Cystatin-B from Blastocystis presents an antibody with a chemically mixed surface. Hydrophobic loops and exposed aromatic rings lie beside charged side chains and bare backbone, so a binder has to cover the greasy parts without leaving polar groups buried and unpaired. Nothing here is measured in a lab: both the structures and the effects of changes are computed predictions.

The target: MLCGGTTEAVVDERVKEVAMKMKGEVEKQANESFSTFEPVEAMTQVVAGTNYFIKVDVGNGKAVFMRVWDHFGDLSLTSIQTGKTLGDKLEYF

The starting antibody Fv: VH: QVQLPESGPRLVKPSETLSLTCSVSGESVSNNVFVITWIRQHPGKGLEWIGNISPSGRAYYSPSLKTRLTISIDTSKNQFYLRLNSATAADTAVYYCAREGPEYDPELGWDVPSFVWGQGTTVTVSS VL: DIVMTQSPLSLPVTPGEPASISCRSSQSLVVSNGNNWLDWYLQKPGQSPQLLIYLASNRASGVPDRFSGSGSGTYFTLKISRVEAEDVGVYYCMQLLQRPFTFGQGTKVEIK

Predicted structure:
């Protein structure tokens, strides 16, 4: 499932680590605390480093999508999408 | 287009502090994700990475300079600073700042690498 | 620190001929996902360096396809299939696997 130069990625330990390191910033931008925060889908894109696009299960069928730039080990949260569900397609954003 | 003029005193006396400013235009720290990287080039020699900083203020330094080096940001001015204490003649170099990070390409519809260097500023450390 | 060693350090070329530059790292630059954290830069006379190749083999935006990168692990090659006069300058490899990021010594390409 490739879209906009992205490549589907396995939700491996690195994807999970990226998501969990960004959780605090995601909660701040979403103005919400998440007691469930489970990465369930990811895409990557080769840039100067790697862009990660991660669908996170936040419970009750709801999802938050995050975009994270990994600059050779230094992570920055680029943006999030709220108001999503687990059924919504993870695409480039 | 992103521009990164470097500025600061071109002559620094030994033991004084070398101070440079990188002024970033064409891109806002609040709207984009990137890092500013400082690199220097000694006379007749190659390039040396000396450190980088993200807009959040997270900085990383070359170990050889870490005890003397501070890299910082003023987000309200879109300016990035380099301070190198206790300068010596070995610090004579051309100093570059560079913007490094993804940049959206509207023709492709996704991001590409963007590596934009300033023009560089020569700093001489001499008595 | 990861030491980067370029060869040759000086490369006189004839326009229209191929050119090849090698870069060797003191440690493997490949990570578990297969990426090699190695860039190539060109510094033309009187200019700032510009990115040519990222992740060992990907051409940066606007870079002609006569430039290609290859290699993995500890040995990398930049090739110019047909050198043009505008290709003169100093070529650097740079590792981005771990801080401090380090450059090769540079390879000066000049018209003979």
């Amino acid at each position: 499932m490739l879209c906009g130069g992205t490549t589907e990625a396995v939700v491996d330990e690195r994807v999970k680590e990226v998501a969990m390191k960004m959780k605090g910033e995601v909660e701040k931008q979403a103005n919400e605390s998440f007691s469930t925060f489970e990465p369930v889908e990811a895409m990557t894109q080769v840039v100067a480093g790697t862009n990660y696009f991660i669908k996170v299960d936040v419970g009750n069928g709801k999802a938050v999508f995050m975009r994270v730039w990994d600059h050779f080990g230094d992570l920055s949260l680029t943006s999030i999408q709220t108001g999503k569900t687990l059924g919504d397609k993870l695409e480039y954003f | 287009q992103v521009q990164l003029p470097e500025s600061g005193p071109r002559l620094v006396k030994p033991s004084e502090t070398l101070s440079l400013t990188c002024s970033v235009s064409g891109e806002s720290v609040s709207n984009n994700v990137f890092v500013i990287t400082w690199i220097r080039q000694h006379p007749g020699k190659g390039l040396e990475w000396i450190g980088n900083i993200s807009p959040s203020g997270r900085a990383y330094y070359s170990p050889s300079l870490k005890t003397r080096l501070t890299i910082s940001i003023d987000t309200s001015k879109n300016q990035f600073y380099l301070r190198l204490n206790s300068a010596t003649a070995a610090d004579t170099a051309v100093y570059y700042c560079a913007r490094e990070g993804p940049e959206y390409d509207p023709e492709l519809g996704w991001d590409v690498p963007s590596f934009v260097w300033g023009q560089g500023t020569t700093v001489t450390v001499s008595s | 620190d990861i030491v980067m060693t370029q060869s040759p350090l000086s490369l006189p070329v004839t326009p229209g001929e191929p050119a090849s530059i090698s870069c060797r790292s003191s440690q493997s630059l490949v990570v578990s996902n297969g990426n090699n954290w190695l860039d190539w830069y060109l510094q033309k006379p009187g200019q700032s360096p510009q990115l040519l190749i990222y992740l060992a083999s990907n051409r940066a935006s606007g870079v002609p396809d006569r430039f290609s990168g290859s290699g993995s692990g500890t040995y990398f090659t930049l090739k110019i299939s047909r050198v043009e006069a505008e290709d003169v300058g100093v070529y650097y490899c740079m590792q981005l696997l771990q801080r401090p990021f380090t450059f090769g010594q540079g390879t000066k390409v000049e018209i003979k």

Antibody residues carry H: or L: for the heavy or light chain, and target residues have no prefix. Numbering runs sequentially along each chain.

Initially, the heavy chain's third binding loop, CDR-H3, reaches V47, R67, W69 and Y92. CDR-H1 also lies against W69, CDR-H2 meets D74, and several light-chain residues gather around F72. Each candidate is built on the best design so far, and its changes are kept only if it does better.

## Candidate 1

Where does H:F34V+H:P113T+L:F101S land relative to the starting design? Below it, the prediction says.

H:P113 originally rests on V47 and A48, L:F101 lies against F72, and H:F34 grazes W69. Removing two aromatic rings and replacing proline with a polar residue may cost hydrophobic contact, but the variant cannot be placed reliably enough to check.

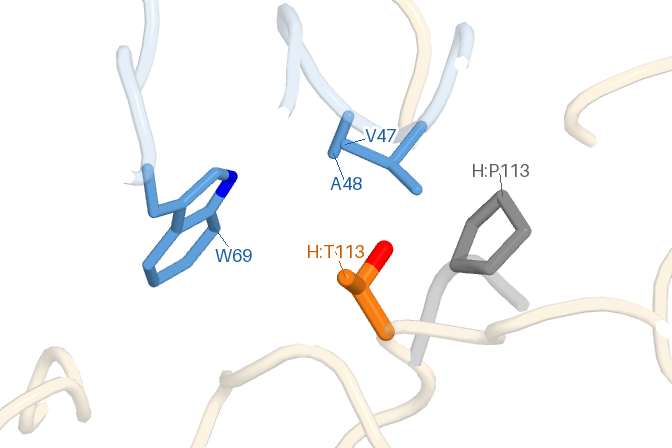
H:P113T beside V47, A48 and W69, with the old side chain gray, the new one orange and target residues blue. Only one of the repeated predictions is pictured each time, with dashes for its possible hydrogen bonds; the text goes by what most predictions agree on, which may be fewer bonds.

## Candidate 2

Which way does H:V33P+H:R58K+H:Y60H+L:W37Y shift affinity? Predicted affinity rises, and all four changes carry forward.

H:P33 still covers W69 and T78. H:K58 retains arginine's salt bridge to D74 but not its hydrogen bonds to S76 and the L75 backbone, while H:H60 only brushes D74. L:Y37 keeps F72 and lets go of G49. Elsewhere, H:D111 gains a hydrogen bond to N51. Since the changed residues mostly shed contacts, the gain has no obvious explanation.

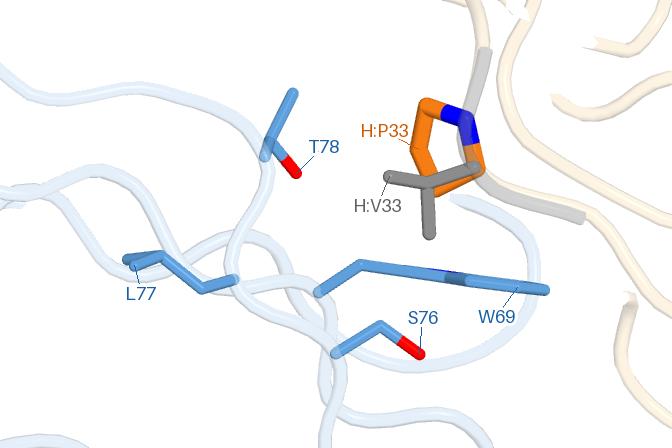
H:V33P beside W69, S76, L77 and T78.

## Candidate 3

What does H:P33D+H:V35Y+H:P113I+L:Y37S do to binding? It greatly weakens predicted binding.

No dependable complex emerges. H:P33 and H:V35 normally sit on W69, where added charge and bulk may fit poorly. The changes also remove the proline against V47 and A48 and the aromatic ring against F72, so the blame cannot be assigned.

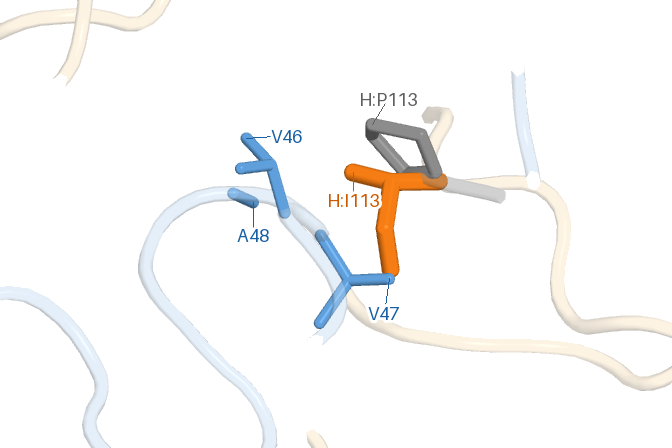
H:P113I beside V46, V47 and A48.

## Candidate 4

How does H:V35F+H:D111T+L:Y37D+L:L96I compare with the best design so far? It is predicted to fall far below.

H:D111 forms a salt bridge with R67 and hydrogen bonds with N51 and Y92, and neutral threonine cannot supply that charge. The other changes disturb residues lying on W69 and F72. Any of these could matter, as the new arrangement is uncertain.

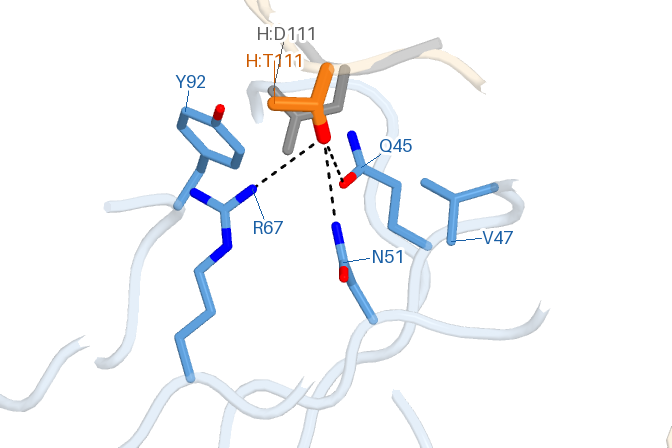
H:D111T among Q45, V47, N51, R67 and Y92.

## Candidate 5

In which direction does H:K58V+H:Y104E+L:Y37E+L:L55W move affinity? Neither: predicted affinity is about the same, and the changes are not kept.

H:V58 touches D74 without a salt bridge, H:E104 only skims Y92, and both L:E37 and L:L96 are off F72. Meanwhile L:W55 covers G4 and V47 where leucine covered V46, and H:S54, H:D111 and L:N33 add contacts. These gains may offset the losses, and the H:K58 salt bridge appears dispensable in this setting.

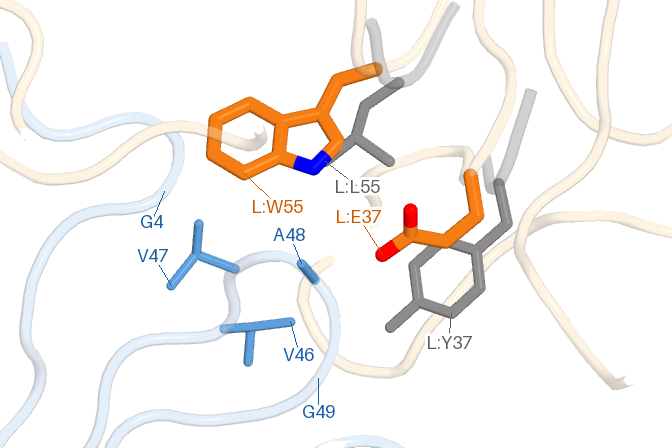
L:L55W+L:Y37E near G4, V46, V47, A48 and G49, with the old binder laid onto the new pose.

## Candidate 6

How does H:E100L+H:D111Q+L:L96W affect binding? Modelled binding weakens.

Leucine at H:100 gives up glutamate's hydrogen bond to H71 and meets A48 instead. H:Q111 has no lasting target contact, leaving behind N51, R67 and Y92. The antibody shifts, and L:W96 reaches V47 and A48 as well as F72. The extra hydrophobic contact apparently fails to repay the lost polar pairings.

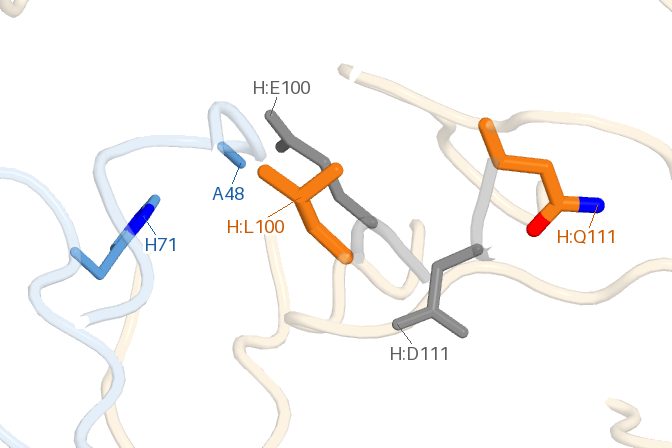
H:D111Q+H:E100L near A48 and H71, with the old binder laid onto the new pose.

## Candidate 7

Where does H:H60N+H:G101D+H:Y104F stand against the best design so far? Far below it in the prediction.

H:N60 gains a hydrogen bond to D74, but H:F104 loosens against Y92, the antibody moves, and H:P33 leaves W69 and T78. Position H:101 only grazes W69 before and after. Replacing its flexible glycine might reshape CDR-H3, though the contacts do not establish this.

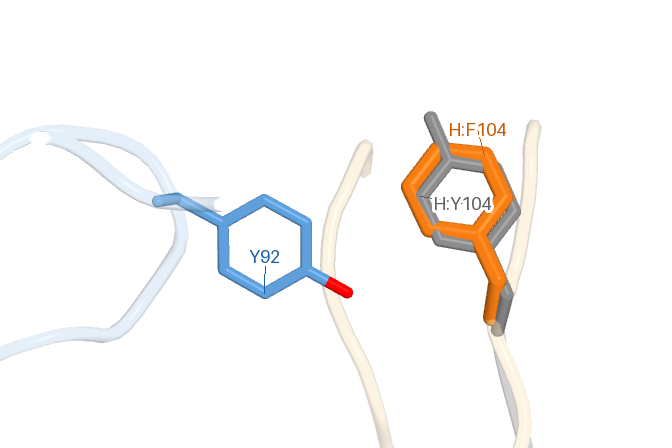
H:Y104F beside Y92.

## Candidate 8

Does H:W110L+H:D111Y+L:Y37K push affinity up or down? Expected affinity drops sharply.

H:W110 lies over G4 and G5, whose lack of side chains lets a flat ring approach the backbone. Leucine probably covers them less well. The charge facing R67 and the ring on F72 disappear too, and the model finds no convincing placement.

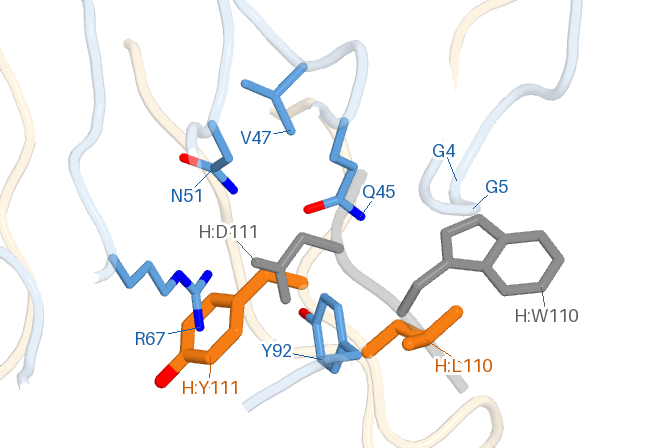
H:D111Y+H:W110L among G4, G5, Q45, V47, N51, R67 and Y92.

## Candidate 9

What happens to binding with H:P33I+H:D111H+H:P113I? It is predicted to become much weaker.

Isoleucine is hydrophobic but lacks proline's backbone constraint, which may matter where H:P33 meets W69 and T78 and where H:P113 meets V47 and A48. Histidine offers R67 no negative charge. The new contacts are too uncertain to read.

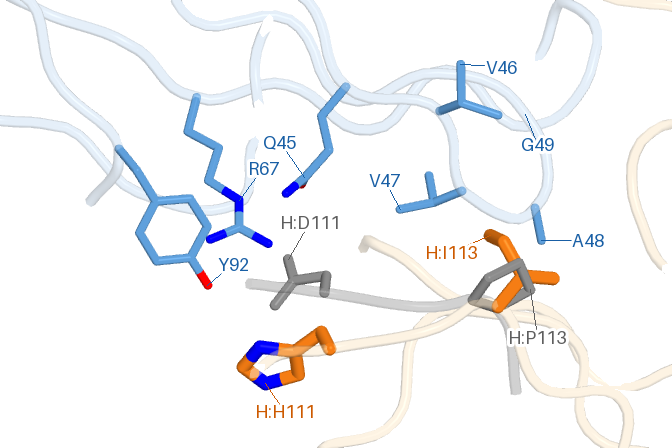
H:D111H+H:P113I near Q45, V47, A48, R67 and Y92, with the variant laid onto the earlier design's pose.

## Candidate 10

Where does H:G109E+H:D111R+H:P113K+L:N58S land? The calculation puts it far below the best design so far.

There is no trustworthy structure, but in the old arrangement H:R111 would face the like-charged R67, and H:K113 would bring charge to nonpolar V47 and A48. Both are plausible penalties. The changes at H:G109, near Y92, and L:N58, against C3, may also contribute.

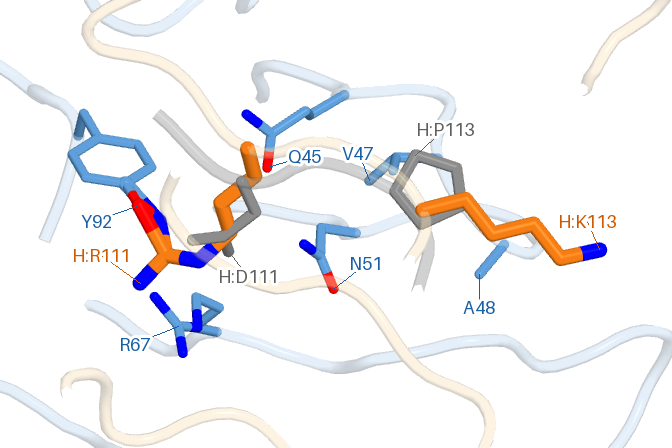
H:D111R+H:P113K among Q45, V47, A48, N51, R67 and Y92.

## Candidate 11

Which way does affinity go with H:P33A+H:F34K+L:N58K? Downward, according to the model.

Alanine at H:33 scarcely reaches W69 and T78, which proline covers, and L:K58 loses asparagine's contact with C3. Position H:34 stays at the fringe of W69. Thinner packing in two separate places could account for the decline.

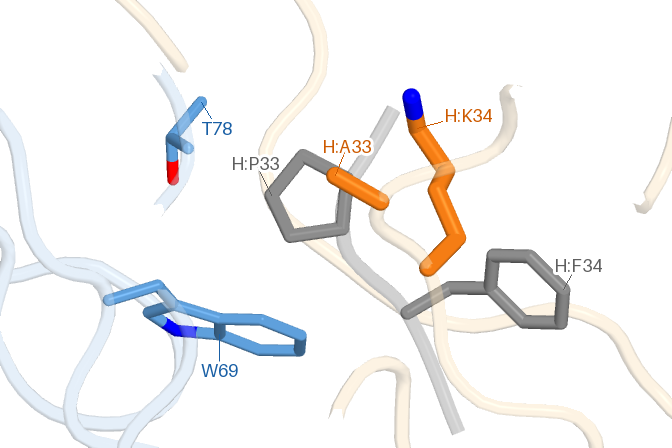
H:P33A+H:F34K beside W69 and T78.

## Candidate 12

What does H:F34P+H:D111F+H:P113L+L:Y54F do to binding? Computed binding weakens greatly.

Phenylalanine at H:111 can reproduce neither aspartate's salt bridge nor its side-chain hydrogen bonds, and the proline on V47 and A48 is replaced again. H:F34 and L:Y54 make only glancing contacts beforehand, though a new proline could bend CDR-H1. With no reliable complex, these remain inferences.

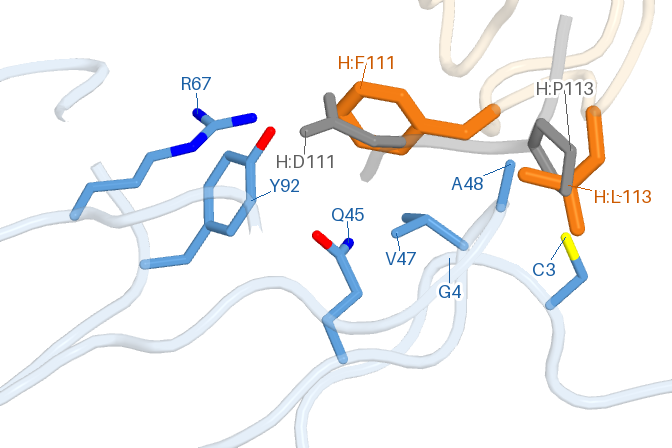
H:D111F+H:P113L among C3, G4, Q45, V47, A48, R67 and Y92.

## Candidate 13

How does L:N35F+L:L97R+L:F101Y compare with the best design so far? It is predicted to land far above, and all three changes carry forward.

Where L:N35 merely brushes V46, L:F35 nestles against M1, L2, C3 and V46, a hydrophobic cluster well suited to an aromatic ring. L:Y101 trades packing on F72 for a hydrogen bond to H71. Position L:97 makes no stable contact either way.

Nearby, L:Y37 now hydrogen-bonds to the backbone of V47 and G49. H:D111 gains a backbone hydrogen bond with Q45 while losing its bond to N51, and H:P33 leaves W69. Covering the target's N-terminus is an attractive explanation, but no change is tested alone.

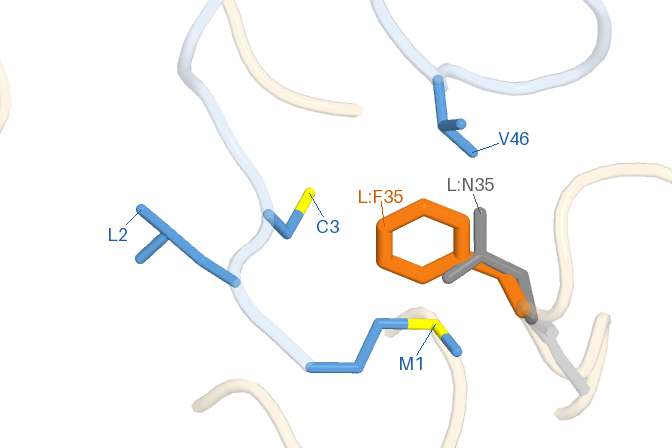
L:N35F beside M1, L2, C3 and V46, with the old binder laid onto the new pose.

## Candidate 14

In which direction does H:P55L+H:P102F+L:Y37F+L:Y101T shift affinity? Predicted affinity falls.

L:F37 still touches V46, but without a hydroxyl it loses the bonds to the V47 and G49 backbone. The shorter L:T101 no longer reaches H71, and H:L55 drifts from S76. H:F102 adds N51 to proline's contacts with V47 and W69, apparently without making up for the missing hydrogen bonds.

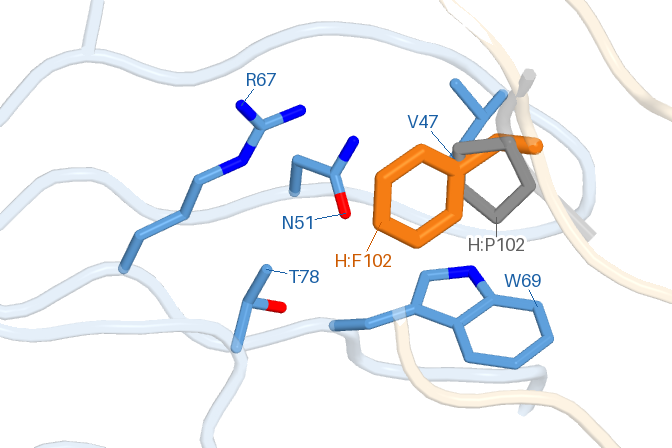
H:P102F among V47, N51, R67, W69 and T78.

## Candidate 15

How does binding respond to H:P33V+H:P55L+L:Y37W+L:R97L? It is modelled as much weaker.

H:V33 regains W69, H:L55 has no lasting contact, and L:L97 grazes F72. L:W37 spreads across V46 through G49 but lacks tyrosine's backbone hydrogen bonds, and H:D111 loses its bond to Q45. This again suggests value in the L:Y37 hydroxyl, although the contacts do not fully explain so large a drop.

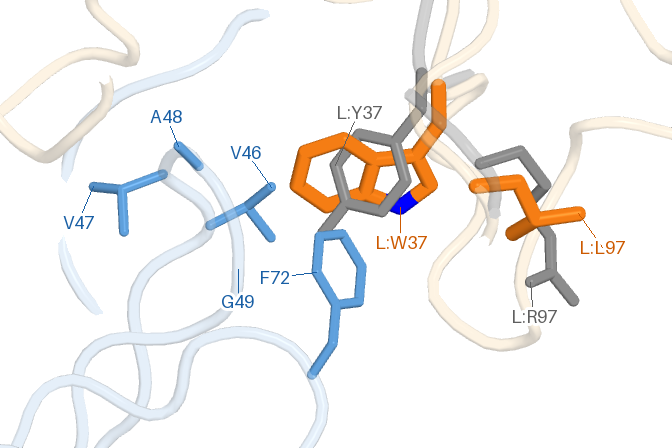
L:Y37W+L:R97L near V46, V47, A48, G49 and F72.

## Candidate 16

Where does H:P33V+H:H60Y+L:F35N+L:Y37R land relative to the best design so far? Far below it, by prediction.

L:N35 keeps V46 but releases M1, L2 and C3. L:R37 touches F72 without bonding to the V47 and G49 backbone, and H:Y60 rests on D74 without histidine's hydrogen bond. H:V33 recovers W69, which seems little compensation for undoing so much of the light chain's interface.

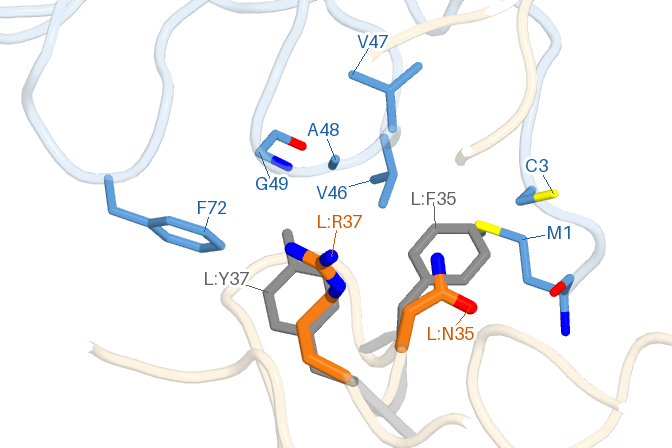
L:Y37R+L:F35N near M1, C3, V46, V47, A48, G49 and F72.

## What the target asks for

The best design overall is candidate 13, which differs from the start by H:V33P+H:R58K+H:Y60H+L:N35F+L:W37Y+L:L97R+L:F101Y. It is predicted to be far better than the start, with moderate confidence in its modelled interface.

Its sequence: VH: QVQLPESGPRLVKPSETLSLTCSVSGESVSNNPFVITWIRQHPGKGLEWIGNISPSGKAHYSPSLKTRLTISIDTSKNQFYLRLNSATAADTAVYYCAREGPEYDPELGWDVPSFVWGQGTTVTVSS VL: DIVMTQSPLSLPVTPGEPASISCRSSQSLVVSNGFNYLDWYLQKPGQSPQLLIYLASNRASGVPDRFSGSGSGTYFTLKISRVEAEDVGVYYCMQLRQRPYTFGQGTKVEIK

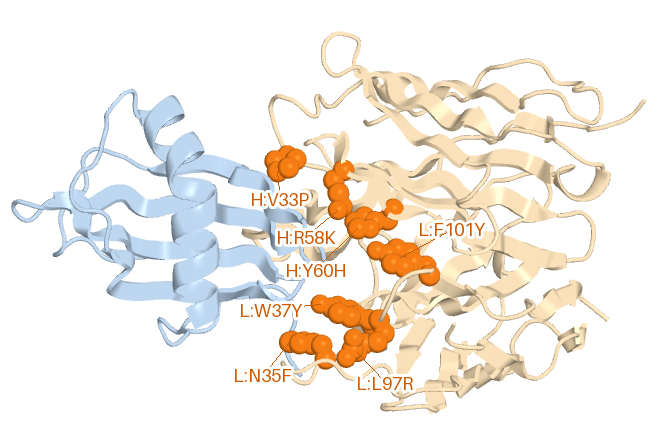
The whole final complex, with the target pale blue, the binder pale orange and side chains that differ from the start as orange spheres.

Because changes always come in groups, preferences at single positions are inferred. On the light chain, the predictions favor a hydrophobic ring at L:35 to cover M1, L2, C3 and V46. They also favor tyrosines at L:37 and L:101, whose hydroxyls can reach the V47 and G49 backbone and H71, respectively.

On the heavy chain, they favor aspartate at H:111 facing R67 and Y92, and compact proline at H:113 against V47. Every candidate that replaces either does worse. Thinner evidence supports tryptophan at H:110 over G4 and G5, prolines at H:33 and H:102, glutamate at H:100 for H71, and histidine at H:60 for D74.

The things to avoid are neutralizing or reversing the charge opposite R67, adding bulk or charge at H:113, and trading the tyrosines' hydrogen bonds for packing alone. The predictions favor covering this target's hydrophobic patches while keeping the neighboring polar groups paired.